Mutating a nanobody against a lipoyl-binding domain

The starting design is a 125-residue nanobody that sits against a lipoyl-binding domain-containing protein from an Actinomycetes bacterium, using CDR2, CDR3 and part of its framework.

Target: MASLIEHGEDLLVPERMIVAPGVGVFRTIGLNENSKLEAGQTVGMLDGPGTSVPIVSPFSGNLTSIIVEDGERLREGQPVAWLRVN

Starting nanobody: QVQLVETGGGLVQAGGSLRLSCAASGRISSNYVYAWFRQAPGTEREFVALILWDGRTKYADSVKGRFVISRDNDKNMAYLQMNSLKSEDTAIYYCGAFNTDGSDSSSEYAREIYWGQGTQVTVSS

Predicted complex (target, then binder):
Amino acid sequence: MASLIEHGEDLLVPERMIVAPGVGVFRTIGLNENSKLEAGQTVGMLDGPGTSVPIVSPFSGNLTSIIVEDGERLREGQPVAWLRVN
Amino acid sequence: QVQLVETGGGLVQAGGSLRLSCAASGRISSNYVYAWFRQAPGTEREFVALILWDGRTKYADSVKGRFVISRDNDKNMAYLQMNSLKSEDTAIYYCGAFNTDGSDSSSEYAREIYWGQGTQVTVSS
């Protein structure tokens, strides 16, 4: 049905947004855009006082863009990367 | 729960401008992030711009300096001002809205993402 609009989590939409799990400074690990990722793979690091927490993708797929820069201060829930799942 | 409708697409000559609008309705709040994506024939959907709940913006390199995203939380609207348009900007533009507040202690991804049907932008030479 061409006029049916699907929204939200009910869609078979391949795009996912990886978000920061907490507050910290983003550190790149040098992934290229369009890199293939496996579930659980690290896409960047989140540095805090005496800590370094991986930002991970819970999905397998292709990393289509990283939308934060090295050294950027992030807060919990802040978008980090755009992923296309397979 | 959330419906998005894009307007403002059309045919424009290279160097011209268009302003896209995205109207959100339903159970949406100010903590949602708005984004614009685009898809040209034979390609995958690509990121264009997003605007966070506090007004901070991010852009794809291909549009930096030419496009401006904005939002109006009172009207539940997002906008994309597109200037200095090029033929490679021809695509269907989709508005997306997503909740990024994380609903559990290990939230790793936005759990709610909504898309509109898209609006066609065609840039002629």
């Amino acid at each position: 049905m061409a006029s049916l609009i699907e929204h939200g989590e009910d869609l078979l939409v391949p795009e996912r947004m990886i978000v920061a799990p907490g507050v910290g400074v983003f550190r790149t690990i040098g992934l290229n855009e369009n890199s293939k990722l496996e579930a659980g793979q690290t896409v960047g690091m989140l540095d805090g006082p005496g800590t370094s927490v991986p930002i991970v993708s819970p999905f397998s797929g292709n990393l289509t863009s990283i939308i934060v820069e090295d050294g950027e201060r992030l807060r919990e829930g802040q978008p980090v990367a755009w992923l296309r799942v397979n | 729960q959330v419906q998005l409708v894009e307007t403002g697409g059309g045919l424009v000559q290279a160097g011209g401008s268009l302003r896209l609008s995205c109207a959100a309705s339903g159970r949406i709040s100010s903590n949602y992030v708005y984004a614009w994506f685009r898809q040209a024939p034979g390609t995958e959907r690509e990121f264009v711009a997003l605007i966070l709940w506090d007004g901070r913006t991010k852009y794809a390199d291909s549009v930096k300096g030419r496009f401006v995203i904005s939002r109006d939380n009172d009207k539940n609207m997002a906008y994309l001002q597109m200037n200095s348009l090029k033929s490679e900007d021809t695509a269907i533009y989709y508005c997306g809205a997503f909740n990024t507040d994380g609903s559990d202690s290990s939230s790793e991804y936005a759990r709610e993402i909504y898309w509109g049907q898209g609006t066609q932008v065609t840039v002629s030479s």

Numbering runs sequentially along each chain, not by an antibody scheme, and residues are the binder's unless marked as the target's. Every structure and binding change here comes from a computational model, not from measurement.

CDR3 runs along the target strand carrying M17 and V19, held by backbone hydrogen bonds. In CDR2, L52 and W53 cover the target loop from R75 to P79, while K58 pairs with target E72. Framework F37 and W115 rest on target W82, and F47 on target I67.

Consider F98Y with S107N. Relative to the starting design, predicted affinity is raised. F98 only grazes target M17, whereas tyrosine packs against target M17 and V19 and hydrogen bonds to the target G77 backbone, which phenylalanine has no hydroxyl to do. N107 reaches target P58, and as the pose shifts, Y109 takes over the backbone bond to target V19 from E108. The hydroxyl is a plausible contributor, though the two mutations aren't separated. Both carry forward in the best design so far.

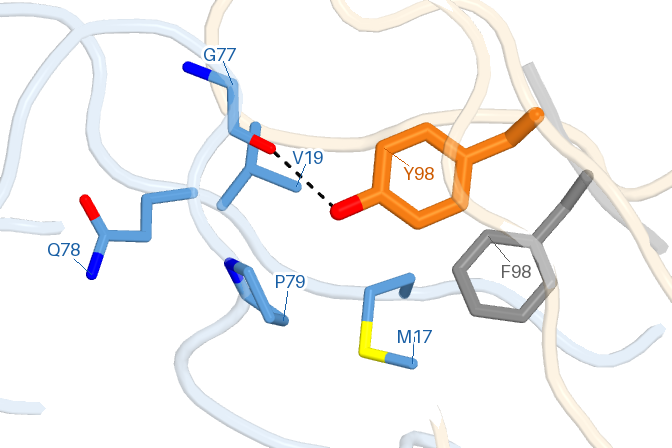
F98Y near target M17, V19 and G77, with the old side chain gray, the new one orange and target residues blue. Dashes in these pictures mark polar contacts in a single prediction; the discussion ignores those that don't recur across predictions.

The W53R, R111A mutant is predicted to bind much more weakly than the best design so far. W53 lies against target R75 and Q78, and R111 packs on target V19 and forms a salt bridge with target E76. The model can't place the mutant reliably, so its contacts are unknown. Putting a positive charge near target R75 and removing a long side chain at 111 could both hurt.

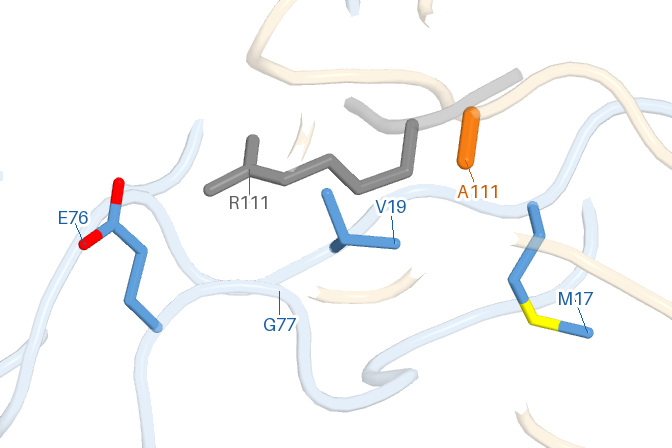
R111A with target M17, V19, E76 and G77.

In terms of predicted binding, L50F with L52I makes the binder far inferior to the best design so far. F50 keeps the leucine's contacts with target I67 and P79, but I52 loses target Q78 and only brushes P79. W53 also comes off target Q78. Isoleucine branches closer to the backbone and may fit this loop poorly, though the bulkier F50 could share the blame.

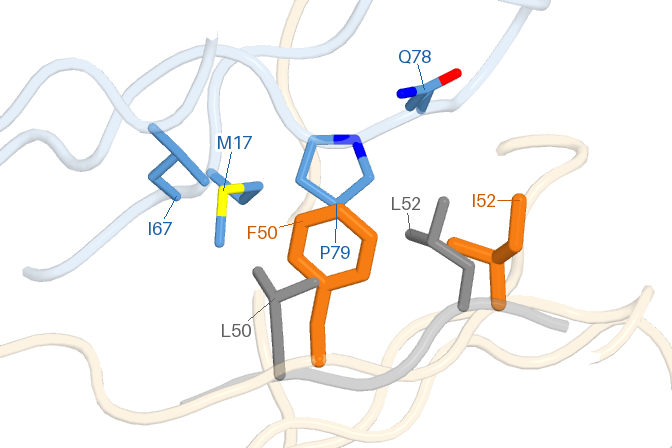
L50F and L52I with target I67, Q78 and P79.

Consider L52N with Y98F. Predicted affinity falls sharply relative to the best design so far. N52 keeps target P79 but loses Q78, while F98 gives up target V19 and the G77 hydrogen bond, touching target M17 and W82 instead. The pose shifts and Y109 loses its backbone bond, suggesting that these contacts support one another.

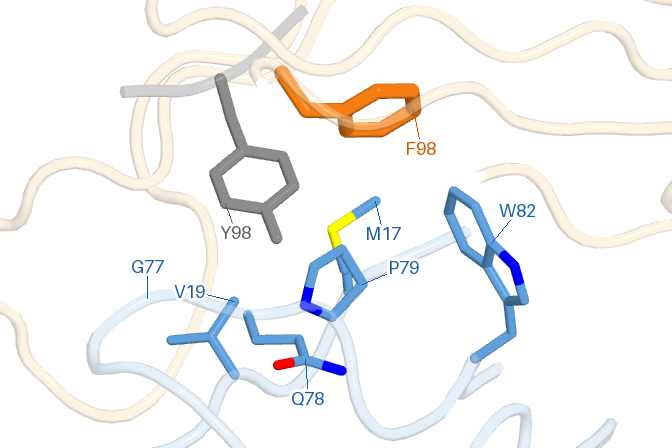
Y98F with target M17, V19, G77 and W82.

The N107S, A110P mutant is expected to show much weaker binding than the best design so far. Both original residues touch target P58. Serine finds no lasting partner, and proline lies against target R16 in a shifted pose, with Y109 detached from target V19 and P21. Proline's restricted backbone may not suit a loop that pairs with a strand.

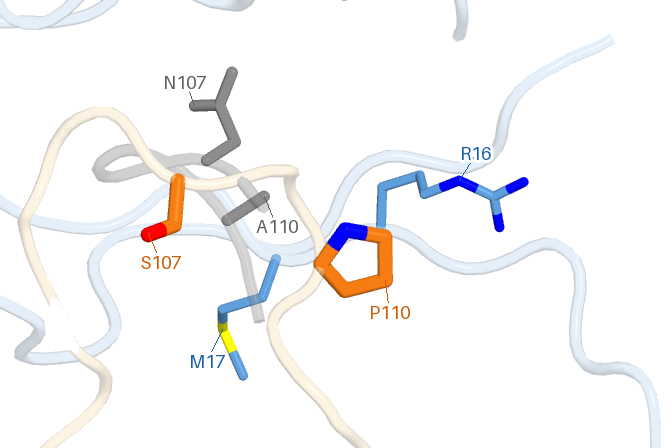
A110P and N107S near target R16 and M17, with the old binder laid onto the new pose.

For modelled binding, D54E with Y109I leaves the binder well below the best design so far. Neither acid at 54 makes a stable target contact. I109 keeps the backbone bond to target V19 and the contact with P21, but lacks the tyrosine's reach to target I55, V56 and P58. Losing that broad ring is the more visible explanation.

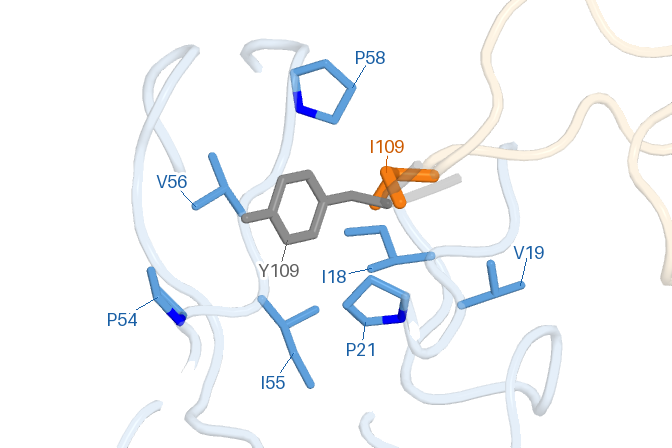
Y109I with target V19, P21, I55, V56 and P58.

Consider R56M with Y109I. Predicted affinity is lower than for the best design so far. Position 56 only skims the target, as either arginine or methionine, and I109 sheds the same contacts as before. The drop is smaller this time, perhaps because a positive charge near target R73 and R75 is gone, or because S106 gains a hydrogen bond to target R16.

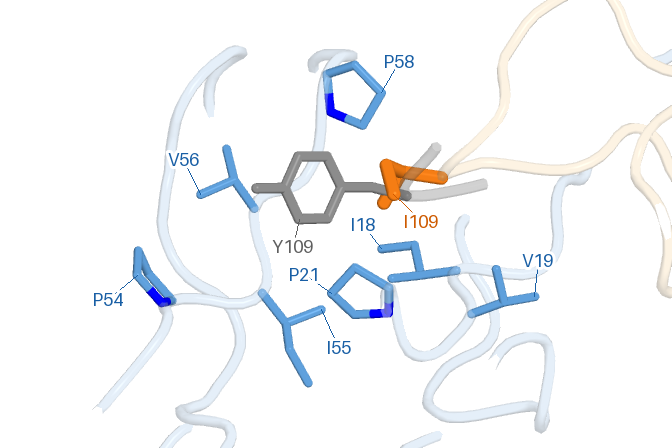
Y109I beside target V19, P21, I55, V56 and P58.

The R56P, R111K mutant is predicted to bind more strongly than the best design so far. R56 only skims target R73 and Q78, and P56 just brushes target R75. K111 keeps the backbone bond to target M17 and the packing on V19, but not the salt bridge to target E76. Elsewhere, A110 gains a backbone hydrogen bond to target R16 and R45 settles on target W82, while Y109 leaves target I55 and V56. Less positive charge beside the target's arginines may help, but neither mutation is tested alone. Both carry forward.

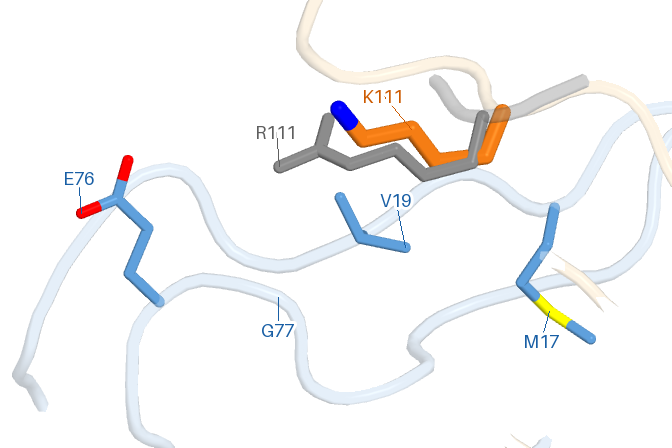
R111K with target M17, V19, E76 and G77.

In terms of predicted binding, Y98F with K111V is inferior to the new best design so far. V111 preserves the lysine's contacts with target M17 and V19. F98 keeps target M17 and picks up P79, but loses V19 and the G77 hydrogen bond, and W53 also leaves target G77. That points toward the missing hydroxyl, without proving it.

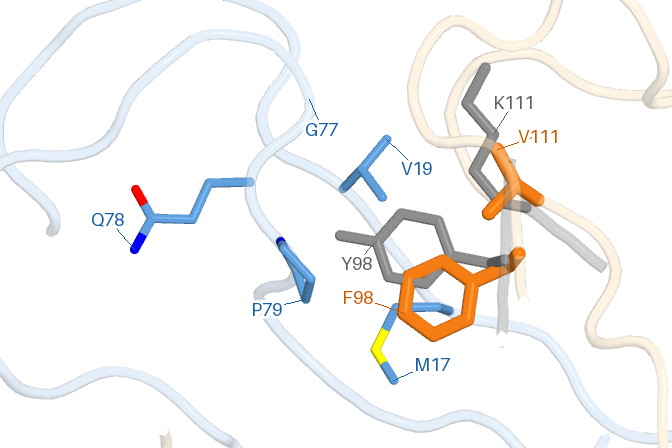
Y98F and K111V with target M17, V19, G77 and P79.

Consider D54G with Y109I. Expected affinity drops far below that of the best design so far. In that design D54 forms a salt bridge with target R75, which glycine cannot replace. I109 loses the backbone bond to target V19 and moves onto target R16, M17, I18, P58 and F59. Those new neighbors apparently don't compensate for a shifted pose in which R45 and F47 also lose contacts.

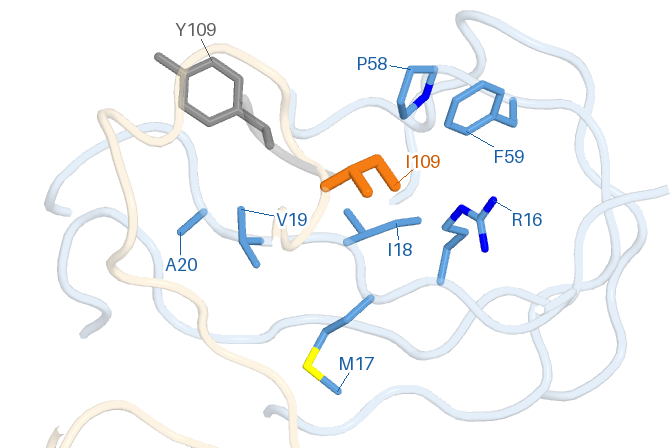
Y109I with target R16, M17, I18, V19, P58 and F59.

The Y98F, N107S mutant is predicted to bind far more weakly than the best design so far. F98 trades target V19 and G77 for W82, and S107 leaves target F59, only grazing V19 through P21. The pose moves, and E108 again supplies the backbone bond to target V19. This reverses the first pair of mutations, so that pair still seems to matter alongside P56 and K111.

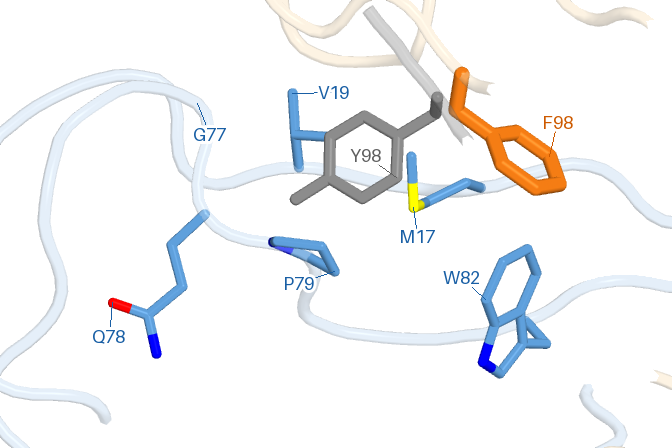
Y98F with target M17, V19, G77 and W82.

For computed binding, D54T with Y98V makes the binder much worse than the best design so far. Neutral threonine loses the salt bridge and hardly reaches target R75. Valine keeps only target M17, presumably being too short to span to V19 and G77. The pose shifts, and R45 leaves target E15 and W82.

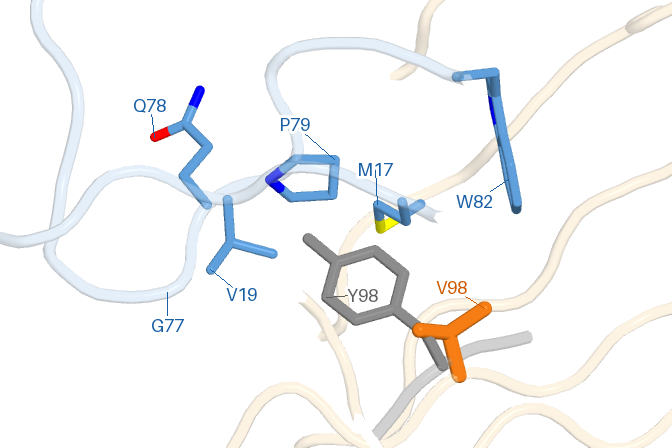
Y98V with target M17, V19 and G77.

Consider D54L with A110P. Against the best design so far, predicted affinity is greatly lowered. Leucine cannot make the aspartate's salt bridge to target R75. Proline may disturb the backbone where A110 hydrogen bonds to target R16 and nestles against P58 and F59. No reliable pose emerges, so these are only chemical guesses.

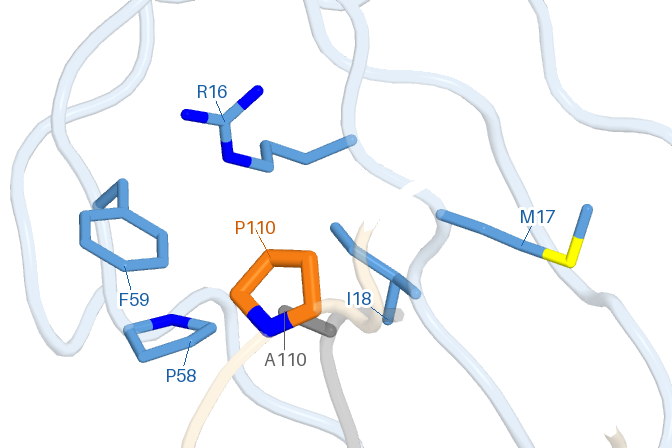
A110P with target R16, P58 and F59.

The W53D, Y98S mutant is expected to bind much more weakly than the best design so far. D53 gains a salt bridge to target R75 but gives up the tryptophan's packing on target G77 and Q78. S98 keeps only target M17, so a hydroxyl on a short side chain doesn't reproduce the tyrosine's bond. The new charge pair apparently can't make up for two lost rings.

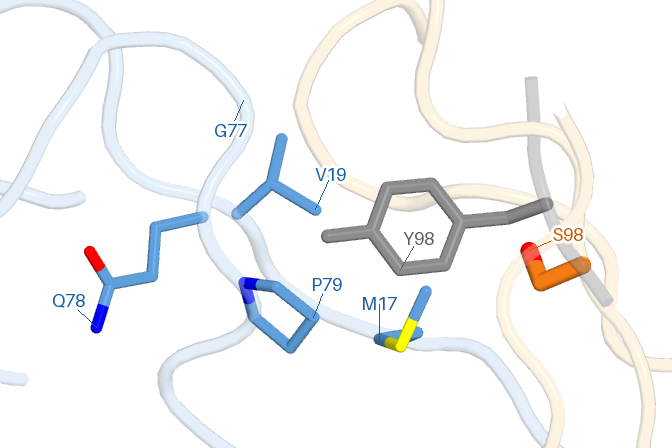
Y98S with target M17, V19 and G77.

In terms of predicted binding, Y98D with Y109I is inferior to the best design so far. D98 loses target V19 and G77, retaining M17. I109 keeps its backbone bond but packs on target P58 instead of V19 and P21. In the shifted pose, V33 and A35 gain contacts, though it is unclear why losing both tyrosines costs less than several other pairs.

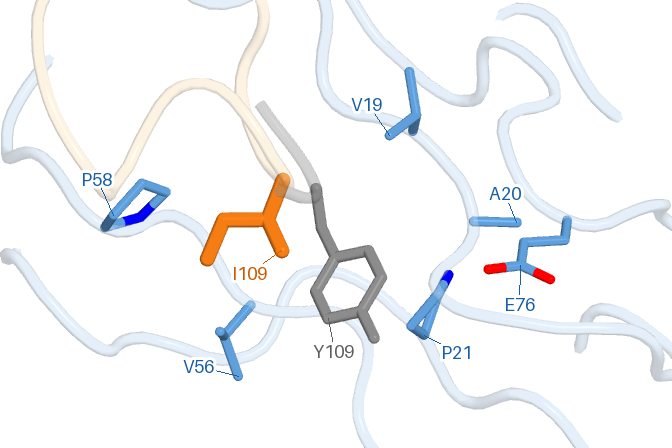
Y109I with target V19, P21 and P58.

Consider Y98L with A110R. Predicted affinity falls far below that of the best design so far. L98 leaves target M17, V19 and G77 for W82. R110 holds no steady contact, perhaps because it is too large for the alanine's spot and repels target R16. The pose shifts, and Y109's backbone bond to target V19 goes too.

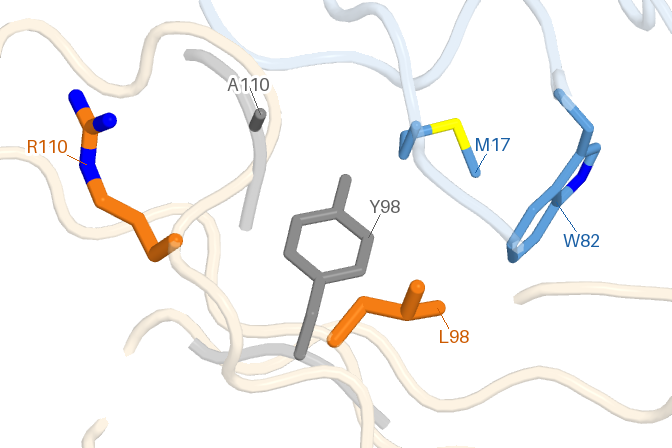
A110R and Y98L near target M17 and W82, with the old binder laid onto the new pose.

The best design overall carries R56P, F98Y, S107N and R111K. It has a confidently modelled interface and is predicted to bind far better than the start.

Final nanobody: QVQLVETGGGLVQAGGSLRLSCAASGRISSNYVYAWFRQAPGTEREFVALILWDGPTKYADSVKGRFVISRDNDKNMAYLQMNSLKSEDTAIYYCGAYNTDGSDSSNEYAKEIYWGQGTQVTVSS

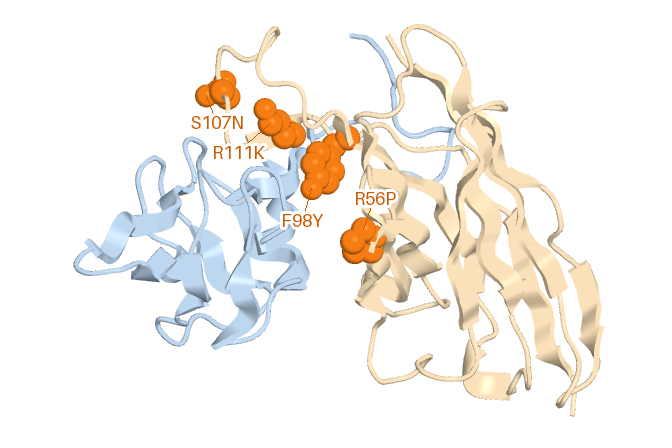
The final complex, with the target pale blue, the binder pale orange and side chains that differ from the start as orange spheres.

Since every mutant changes two positions, single-residue preferences are inferences. The predictions favor a CDR3 whose backbone pairs with target E15, M17 and V19 through positions 113, 111 and 109. They favor tyrosine at 98, spanning target M17, V19 and the G77 backbone, and tyrosine at 109, covering target V19 and P21. Alanine at 110 and asparagine at 107 suit the area around target P58 and F59, and lysine serves at 111 without a salt bridge.

In CDR2, the predictions favor leucines at 50 and 52 and tryptophan at 53 against target G77 to P79, with aspartate at 54 for target R75, lysine at 58 for target E72, and proline rather than arginine at 56. Framework F37, R45 and W115 cover target W82, with F47 on target I67. The changes to avoid, going by the model, are replacing either tyrosine or W53, putting proline or arginine at 110, and removing the charge at 54.